# Designing a minibinder against PilZ

The target is the pilus assembly protein PilZ from Cellvibrionales.

Target sequence: MKNNGGGIRSGILNLSLQSVEELYSCYMPFLKNSGLFIPTRKQFSLGDDVFVLLELLEETDKIPLTGKIVWISPVGSSGHRRQGVGIEFPDETSEMLVSKIETHLAGLLSSDRPTYTL

Starting binder: KLKKKILKRLKKILKKIAKSYIEYFAKNKKNAEIYSAFKKPLKALKSEKFNYDKFLKIAQRLADLIEKFEEEQ

Folding the sequences together gives this model.
């Protein structure tokens, strides 16, 4: 008998970032390739591949991207953290995604505002 | 050109994920409904033509189908 989690080690996630503040909260620039935190109750393991459909601010087209789980925040109070997972961008897409995200963030990257991760 | 390489990678990952879900759902339900629902979007995903807008529609359709069958568990 196969367990429920053992057969599905990947997922398709939707992430809607409708404000610069939410984008900032989800952005993980400290990873080698940078990444995004995705609030979710879905359970994953480190290293799982995920596919993400990203709605980014005023952009009319969703941005499809993939990444591997490198961060897991469980349920619990830890200041400003939320339950969810963080993915790291692949080498081949990191520069494009980082450029797109950081254009929207502009000066917020230098702020001391808390995020959902670091 | 670079977009085509990235899109090809995204198609490969999305196809792998969708097939894993089909196999999972088929073990828990009658096969005909599962295979019938996924047949058209998976066939469309295998297209060699570069079409970013069509890819987005297919990806969203697959995401919706997975959510539907997960809720029917």
């Amino acid at each position: 008998m196969k367990n429920n989690g053992g057969g599905i080690r990947s997922g398709i996630l939707n992430l809607s970032l409708q404000s610069v503040e939410e984008l900032y909260s989800c952005y993980m620039p400290f990873l080698k390739n940078s990444g995004l935190f995705i609030p979710t109750r879905k359970q994953f393991s480190l290293g799982d591949d995920v596919f993400v459909l990203l709605e980014l601010l005023e952009e009319t087209d969703k941005i499809p991207l993939t990444g591997k789980i490198v961060w897991i925040s469980p349920v619990g109070s830890s200041g400003h953290r939320r339950q969810g997972v963080g993915i790291e961008f692949p080498d081949e897409t990191s520069e494009m995604l980082v450029s797109k995200i950081e254009t929207h963030l502009a000066g917020l990257l230098s702020s001391d505002r808390p995020t959902y991760t670091l | 050109k670079l977009k085509k390489k990235i899109l090809k990678r995204l198609k490969k990952i999305l196809k792998k994920i969708a097939k894993s879900y089909i196999e999972y759902f088929a073990k828990n339900k009658k096969n005909a409904e599962i295979y019938s629902a996924f047949k058209k979007p998976l066939k469309a995903l295998k297209s060699e033509k570069f079409n970013y807008d069509k890819f987005l529609k297919i990806a969203q359709r697959l995401a919706d189908l997975i959510e539907k069958f997960e809720e029917e568990q």

All structures and binding changes described here are computed predictions, not experimental observations.

## I13→Q/L14→V

The interaction between the target and the I13→Q/L14→V variant is predicted to be essentially unaffected. In the binder's first helix, I13 rests against target T66, and glutamine replaces that contact with a hydrogen bond. Binder L14 reaches target I12 and F51, whereas the shorter valine reaches only F51. A gain may offset a loss, or neither may matter much. The starting design remains the running best.

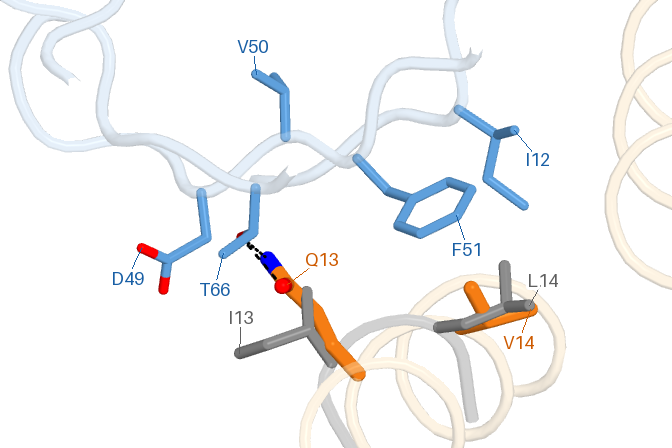
I13→Q/L14→V near target I12, F51 and T66, with old side chains in gray, new ones in orange and target residues in blue. Each close-up shows one of several predicted models, with close polar atoms joined by dashes; the text goes by what most predictions agree on, which may be fewer bonds.

## L56→S/E70→Y

The L56→S/E70→Y variant is a worse predicted binder than the running best. Both positions lie in the binder's third helix. L56 covers target P64, which serine only grazes. E70 hardly reaches target K42, while tyrosine lies against target M1 and I8 and hydrogen-bonds to the backbone of N3. These new contacts may not repay the lost nonpolar cover. Neither change is kept.

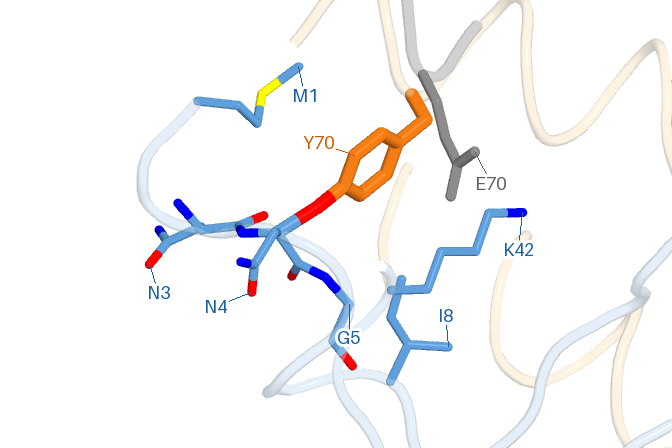
E70→Y with target M1, N3, I8 and K42.

## L10→K

When it comes to L10→K, predicted binding gets much worse. Binder L10, in the first helix, nestles among target F51, P64, L65 and T66. With lysine, the model finds no reliable placement for the binder. Burying a charge in this largely nonpolar patch is probably too costly, and leucine stays.

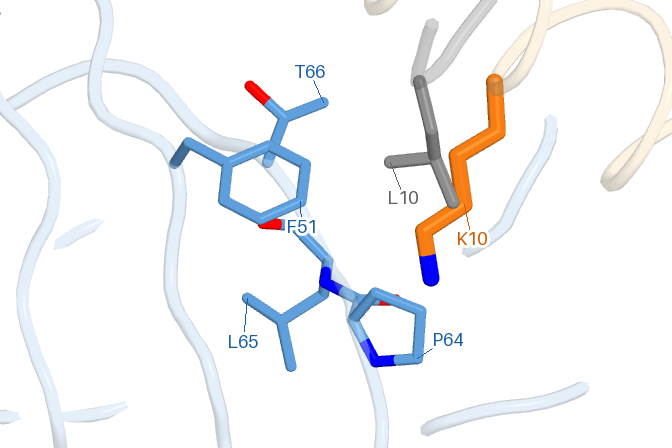
L10→K, laid onto the earlier design's pose, with target F51, P64, L65 and T66.

## S47→N/E70→D

In the modelled complex, the S47→N/E70→D variant binds more favorably than the running best. Position 47, in the binder's second helix, has no lasting target contact with either residue. At position 70, aspartate forms a salt bridge with target K42, which glutamate only brushed. Binder Y24 also settles against target R9. The salt bridge is a plausible cause, though the changes are not tested separately. Both are carried forward.

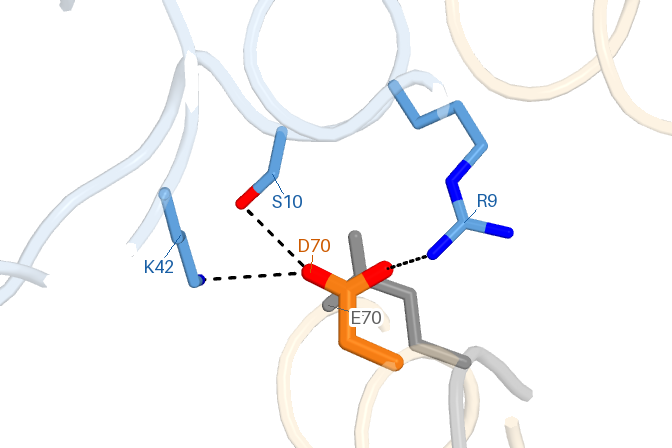
E70→D with target R9, S10 and K42.

## Q60→M

Evaluating Q60→M suggests about the same predicted binding. Binder Q60, in the third helix, hydrogen-bonds to target N14 and K62 and leans on L53. Methionine merely skims L53, and binder Y21, Y24 and A59 each lose a contact. That so little follows implies that glutamine's hydrogen bonds add little overall, perhaps because water serves those groups equally well. The running best is unchanged.

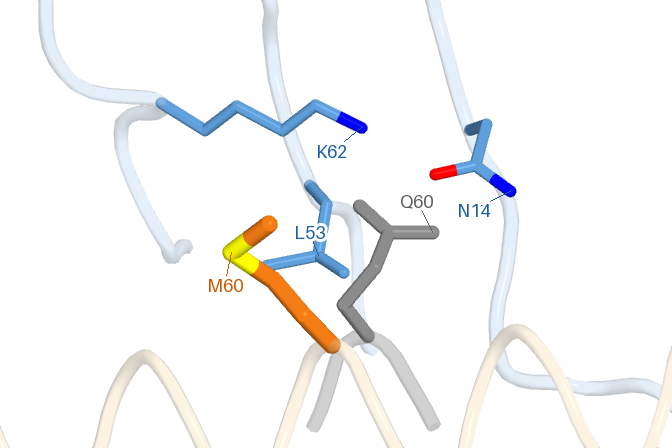
Q60→M with target N14, L53 and K62.

## Y24→R/L56→W

The modelled interaction between the target and the Y24→R/L56→W variant suffers greatly. Binder Y24, in the first helix, lies against target R9, whereas arginine makes only glancing contact with that loop. Tryptophan at binder position 56 keeps target P64 and spreads over L53 to E55, K62 and I63.

Despite some gains elsewhere, binder I17 loses target I12, binder A59 loses target F51, and binder Q60 loses its hydrogen bond to target K62. The bulky ring may disturb the surrounding fit, though arginine could share the blame. Both changes are dropped.

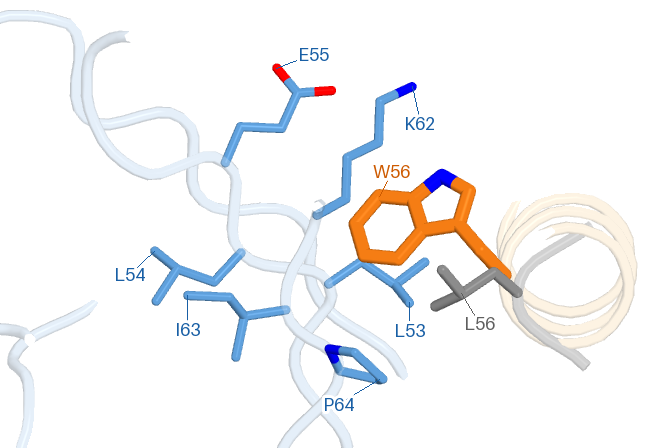
L56→W with target L53, L54, E55, K62, I63 and P64.

## L62→A

The L62→A variant is predicted to be a far worse binder than the running best. Leucine and alanine at this third-helix position both have only marginal contact with target I12, so direct contacts do not explain the result. Nearby contacts shift, with binder Y21 and Y24 leaving target R9. Leucine may help hold the binder's own helices in place, and it is retained.

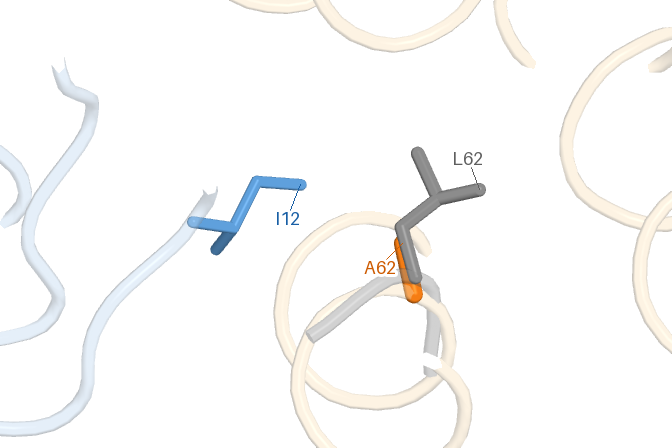
L62→A with target I12.

## Q60→Y

With Q60→Y, predicted binding gets worse. Tyrosine lies against target L53 and K62 and hydrogen-bonds to the K62 backbone, but gives up glutamine's bond to target N14. Methionine loses that bond without a penalty, so a likelier problem is the fit of a large, rigid ring. The change is discarded.

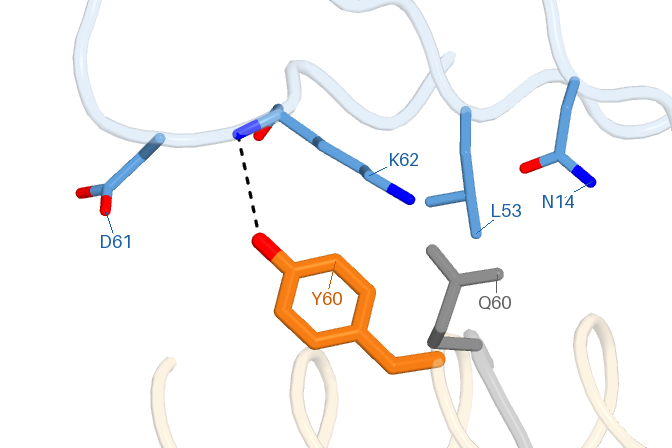
Q60→Y with target N14, L53, D61 and K62.

## Y24→R/A59→G

In the modelled complex, the Y24→R/A59→G variant binds less favorably than the running best. The binder's new arginine contacts target I8 but brings its positive charge close to target R9. Binder A59, in the third helix, fits against target F51 and L53, while glycine retains only a faint contact with L53. Charge repulsion, lost packing and glycine's tendency to loosen helices could all contribute, despite new salt bridges elsewhere. Neither change is adopted.

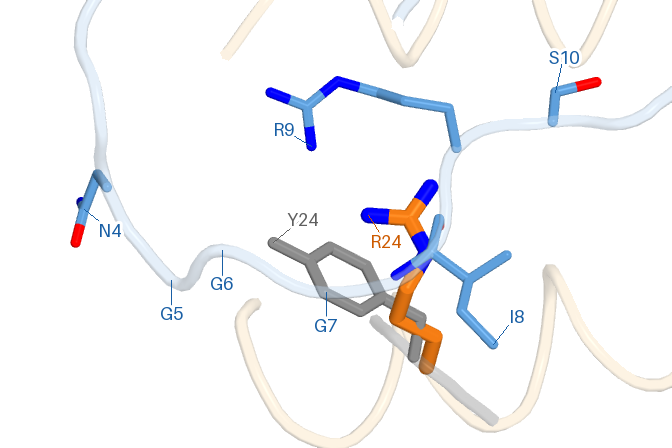
Y24→R beside the target stretch from N4 to S10.

## I17→A

Evaluating I17→A points to poorer predicted binding. From the first helix, binder I17 spans target G11, I12, V50 and F51. Alanine keeps the first two but cannot reach V50 or F51. Binder I13 picks up a contact with target F51, apparently too little to compensate. Isoleucine stays.

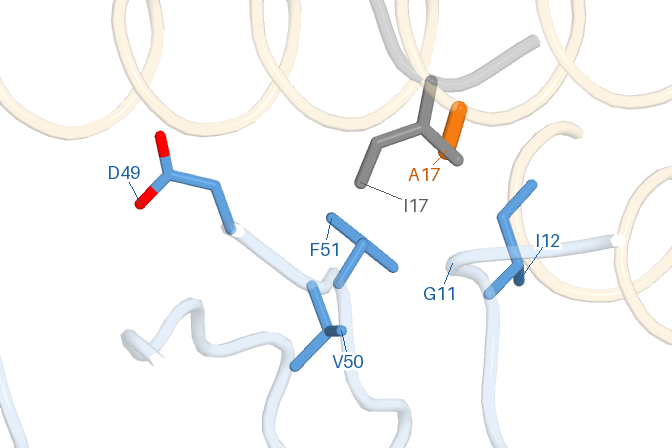
I17→A with target G11, I12, V50 and F51.

## I17→V/D70→R

The interaction between the target and the I17→V/D70→R variant is predicted to suffer severely. No trustworthy pose emerges, so the new contacts are unknown. Valine shortens the binder side chain that spans target G11, I12, V50 and F51, while arginine puts a positive charge where binder D70 paired with target K42. Either could hurt, and both are rejected.

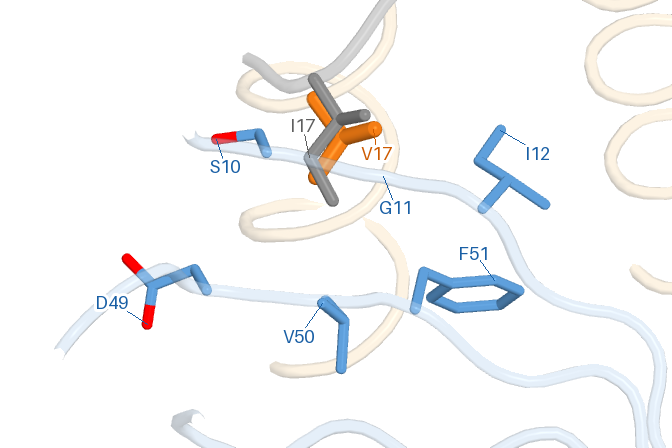
I17→V with target G11, I12, V50 and F51.

## R9→M/Q60→I

The R9→M/Q60→I variant is a better predicted binder than the running best. Binder R9, in the first helix, forms a salt bridge with target E92, whereas methionine lies along target P90 and E92. At binder position 60, isoleucine gives up the hydrogen bonds to target N14 and K62 and rests on L53 and K62. Binder L2 also gains contact with target M96.

Both changes trade polar interactions for nonpolar contact, which may pay because exposed polar pairs compete with water. Their separate contributions are unknown. The pair enters the running best.

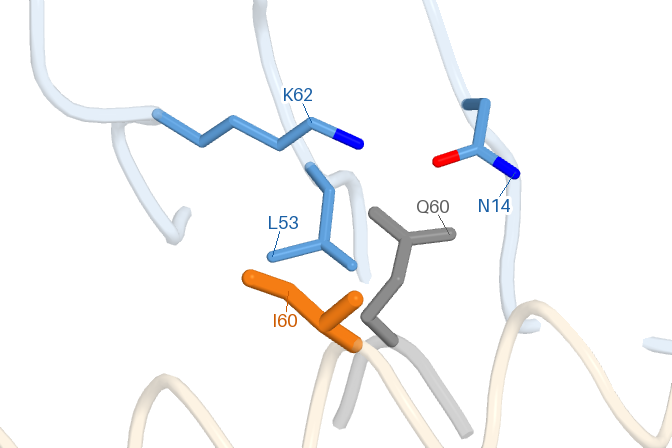
Q60→I with target N14, L53 and K62.

## I66→V

As for I66→V, predicted binding gets better. In the binder's third helix, isoleucine contacts target I12, and valine contacts both I12 and S10. Since the smaller side chain gains a neighbor, it may let the helix sit closer to this stretch of the target. Valine is carried forward.

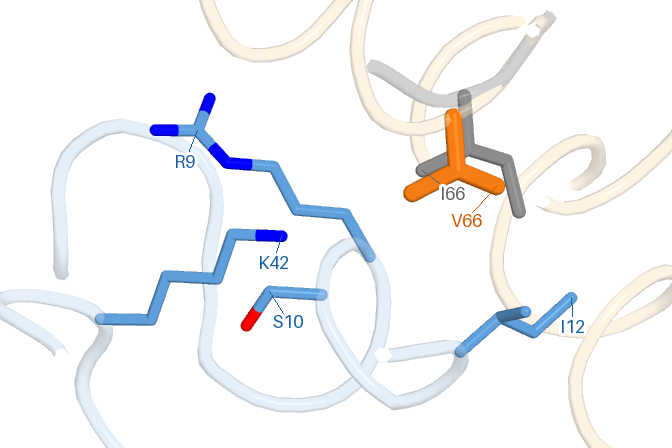
I66→V with target R9, S10, I12 and K42.

## L56→I/L62→F

In the modelled complex, the L56→I/L62→F variant binds less favorably than the running best. Isoleucine at binder position 56 keeps the contact with target P64, and phenylalanine at 62 meets target I12 more fully than leucine does. Binder Y52 even gains a hydrogen bond to the backbone of target K62. The contacts do not account for the decline, which might reflect strain within the binder. Both leucines remain.

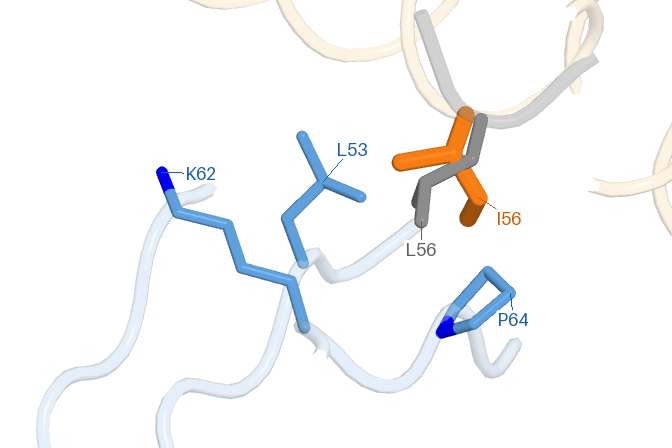
L56→I with target L53, K62 and P64.

## Y21→H/E67→D

Evaluating Y21→H/E67→D suggests much poorer predicted binding. In the binder's first helix, Y21 lies against target R9, while histidine contacts S10 instead. In the third helix, glutamate and aspartate at 67 both hydrogen-bond to target N14. The smaller, more polar ring may cover the loop less well, or aspartate may weaken its helix, but the contacts give no clear reason for so large a drop. Neither change is kept.

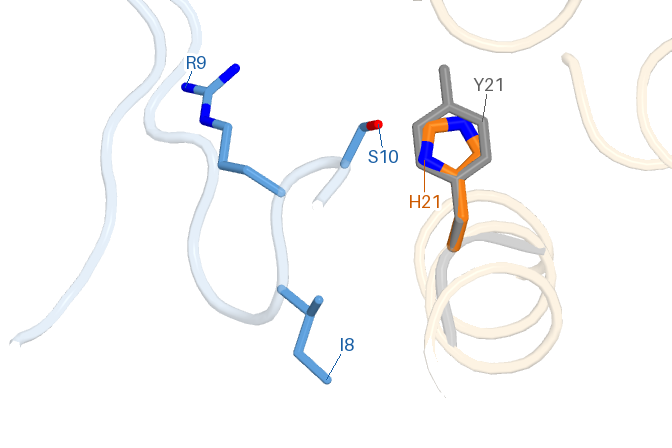
Y21→H with target I8, R9 and S10.

## I13→S

The modelled interaction between the target and the I13→S variant benefits. Binder I13 contacts target D49 and T66. Serine leaves D49 but stays against T66 and hydrogen-bonds to it. Binder I17 gains target S10, and binder Y21 gains target G11 and a hydrogen bond to the I12 backbone.

Glutamine at 13 also bonds to target T66, with no net gain when paired with L14→V. Serine's small size may therefore matter too, by letting its neighbors settle closer. It joins the running best.

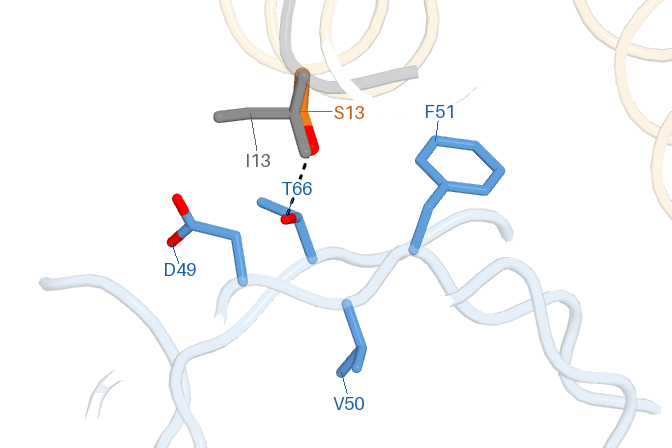
I13→S with target D49, V50, F51 and T66.

## L14→S/A63→L

The L14→S/A63→L variant is predicted to be a much worse binder than the running best, and it has no dependable pose. Binder L14 covers target I12 and F51, while binder A63, in the third helix, sits against target L53. Serine probably leaves nonpolar surface uncovered, and leucine may crowd a space that suits alanine. The two effects cannot be separated, and both changes are dropped.

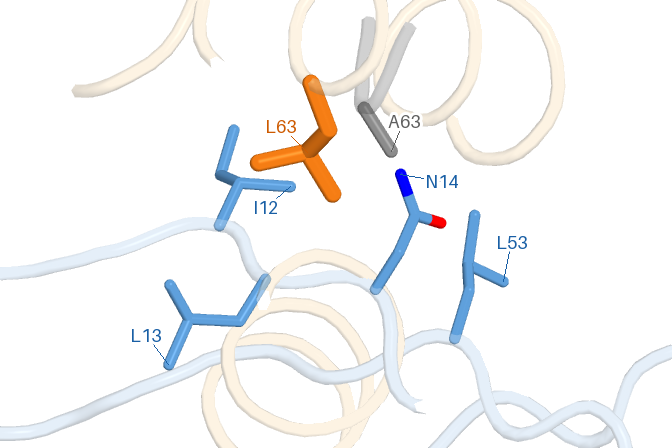
A63→L, laid onto the earlier design's pose, with target I12, L13, N14 and L53.

## L14→Q/Y24→A

With L14→Q/Y24→A, predicted binding gets far worse, and the binder adopts a different pose. Glutamine at binder position 14 makes no consistent target contact, where leucine covered target I12 and F51. Binder Y24 lies along target G6, G7 and I8, but alanine ends up beside F51. Losing two large anchoring side chains together probably undoes the original arrangement. Neither change is retained.

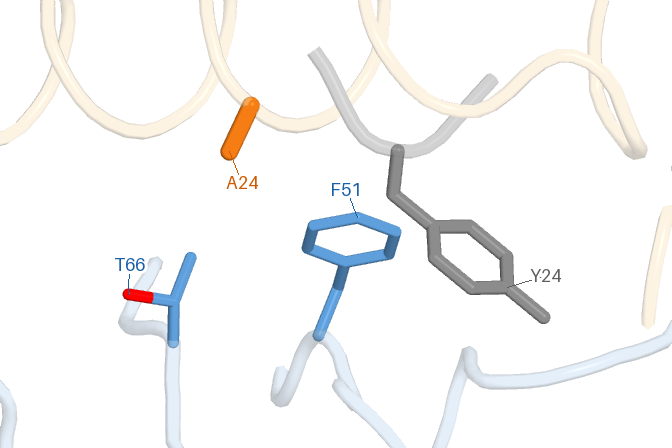
Y24→A, with the old binder laid onto the new pose, near target F51 and T66.

## The final design

The best design carries R9→M/I13→S/S47→N/Q60→I/I66→V/E70→D. It is predicted to bind far better than the starting design, and its interface is modelled with confidence.

Final binder: KLKKKILKMLKKSLKKIAKSYIEYFAKNKKNAEIYSAFKKPLKALKNEKFNYDKFLKIAIRLADLVEKFDEEQ

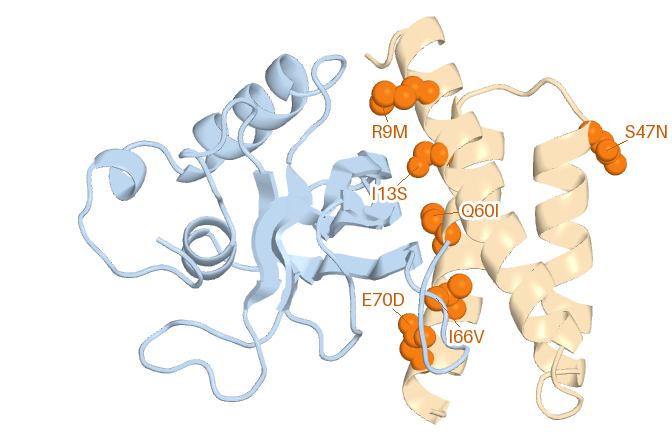
The final complex, with the target in pale blue, the binder in pale orange and side chains that differ from the start as orange spheres.

## What this target wants from a binder

The predictions favor nonpolar cover, supplied by the binder's first and third helices, over target I12, F51, L53 and P64. Binder L10, L14 and I17 form the center, with F55 and L56 alongside. Single changes support leucine at 10 and isoleucine at 17, as well as leucine at 62, which may act through the binder's fold. The best design also keeps tyrosines at 21 and 24 against the target's N-terminal loop.

Elsewhere, small side chains are favored: serine at binder position 13, bonding to target T66, and valine at 66, beside target S10 and I12. Alanines at binder positions 59 and 63 sit close to target L53. Evidence from paired changes supports binder M9 near target P90, binder I60 against target L53 and K62, and binder D70 opposite target K42.

The predictions argue against lysine at binder position 10, alanine at 17 or 62, and tyrosine at 60. Less directly, they discourage polar residues at 14, tryptophan or serine at 56, and arginine facing target R9 or K42. Extra contacts alone do not ensure better predicted binding, and the favored side chains are those that fit without displacing their neighbors.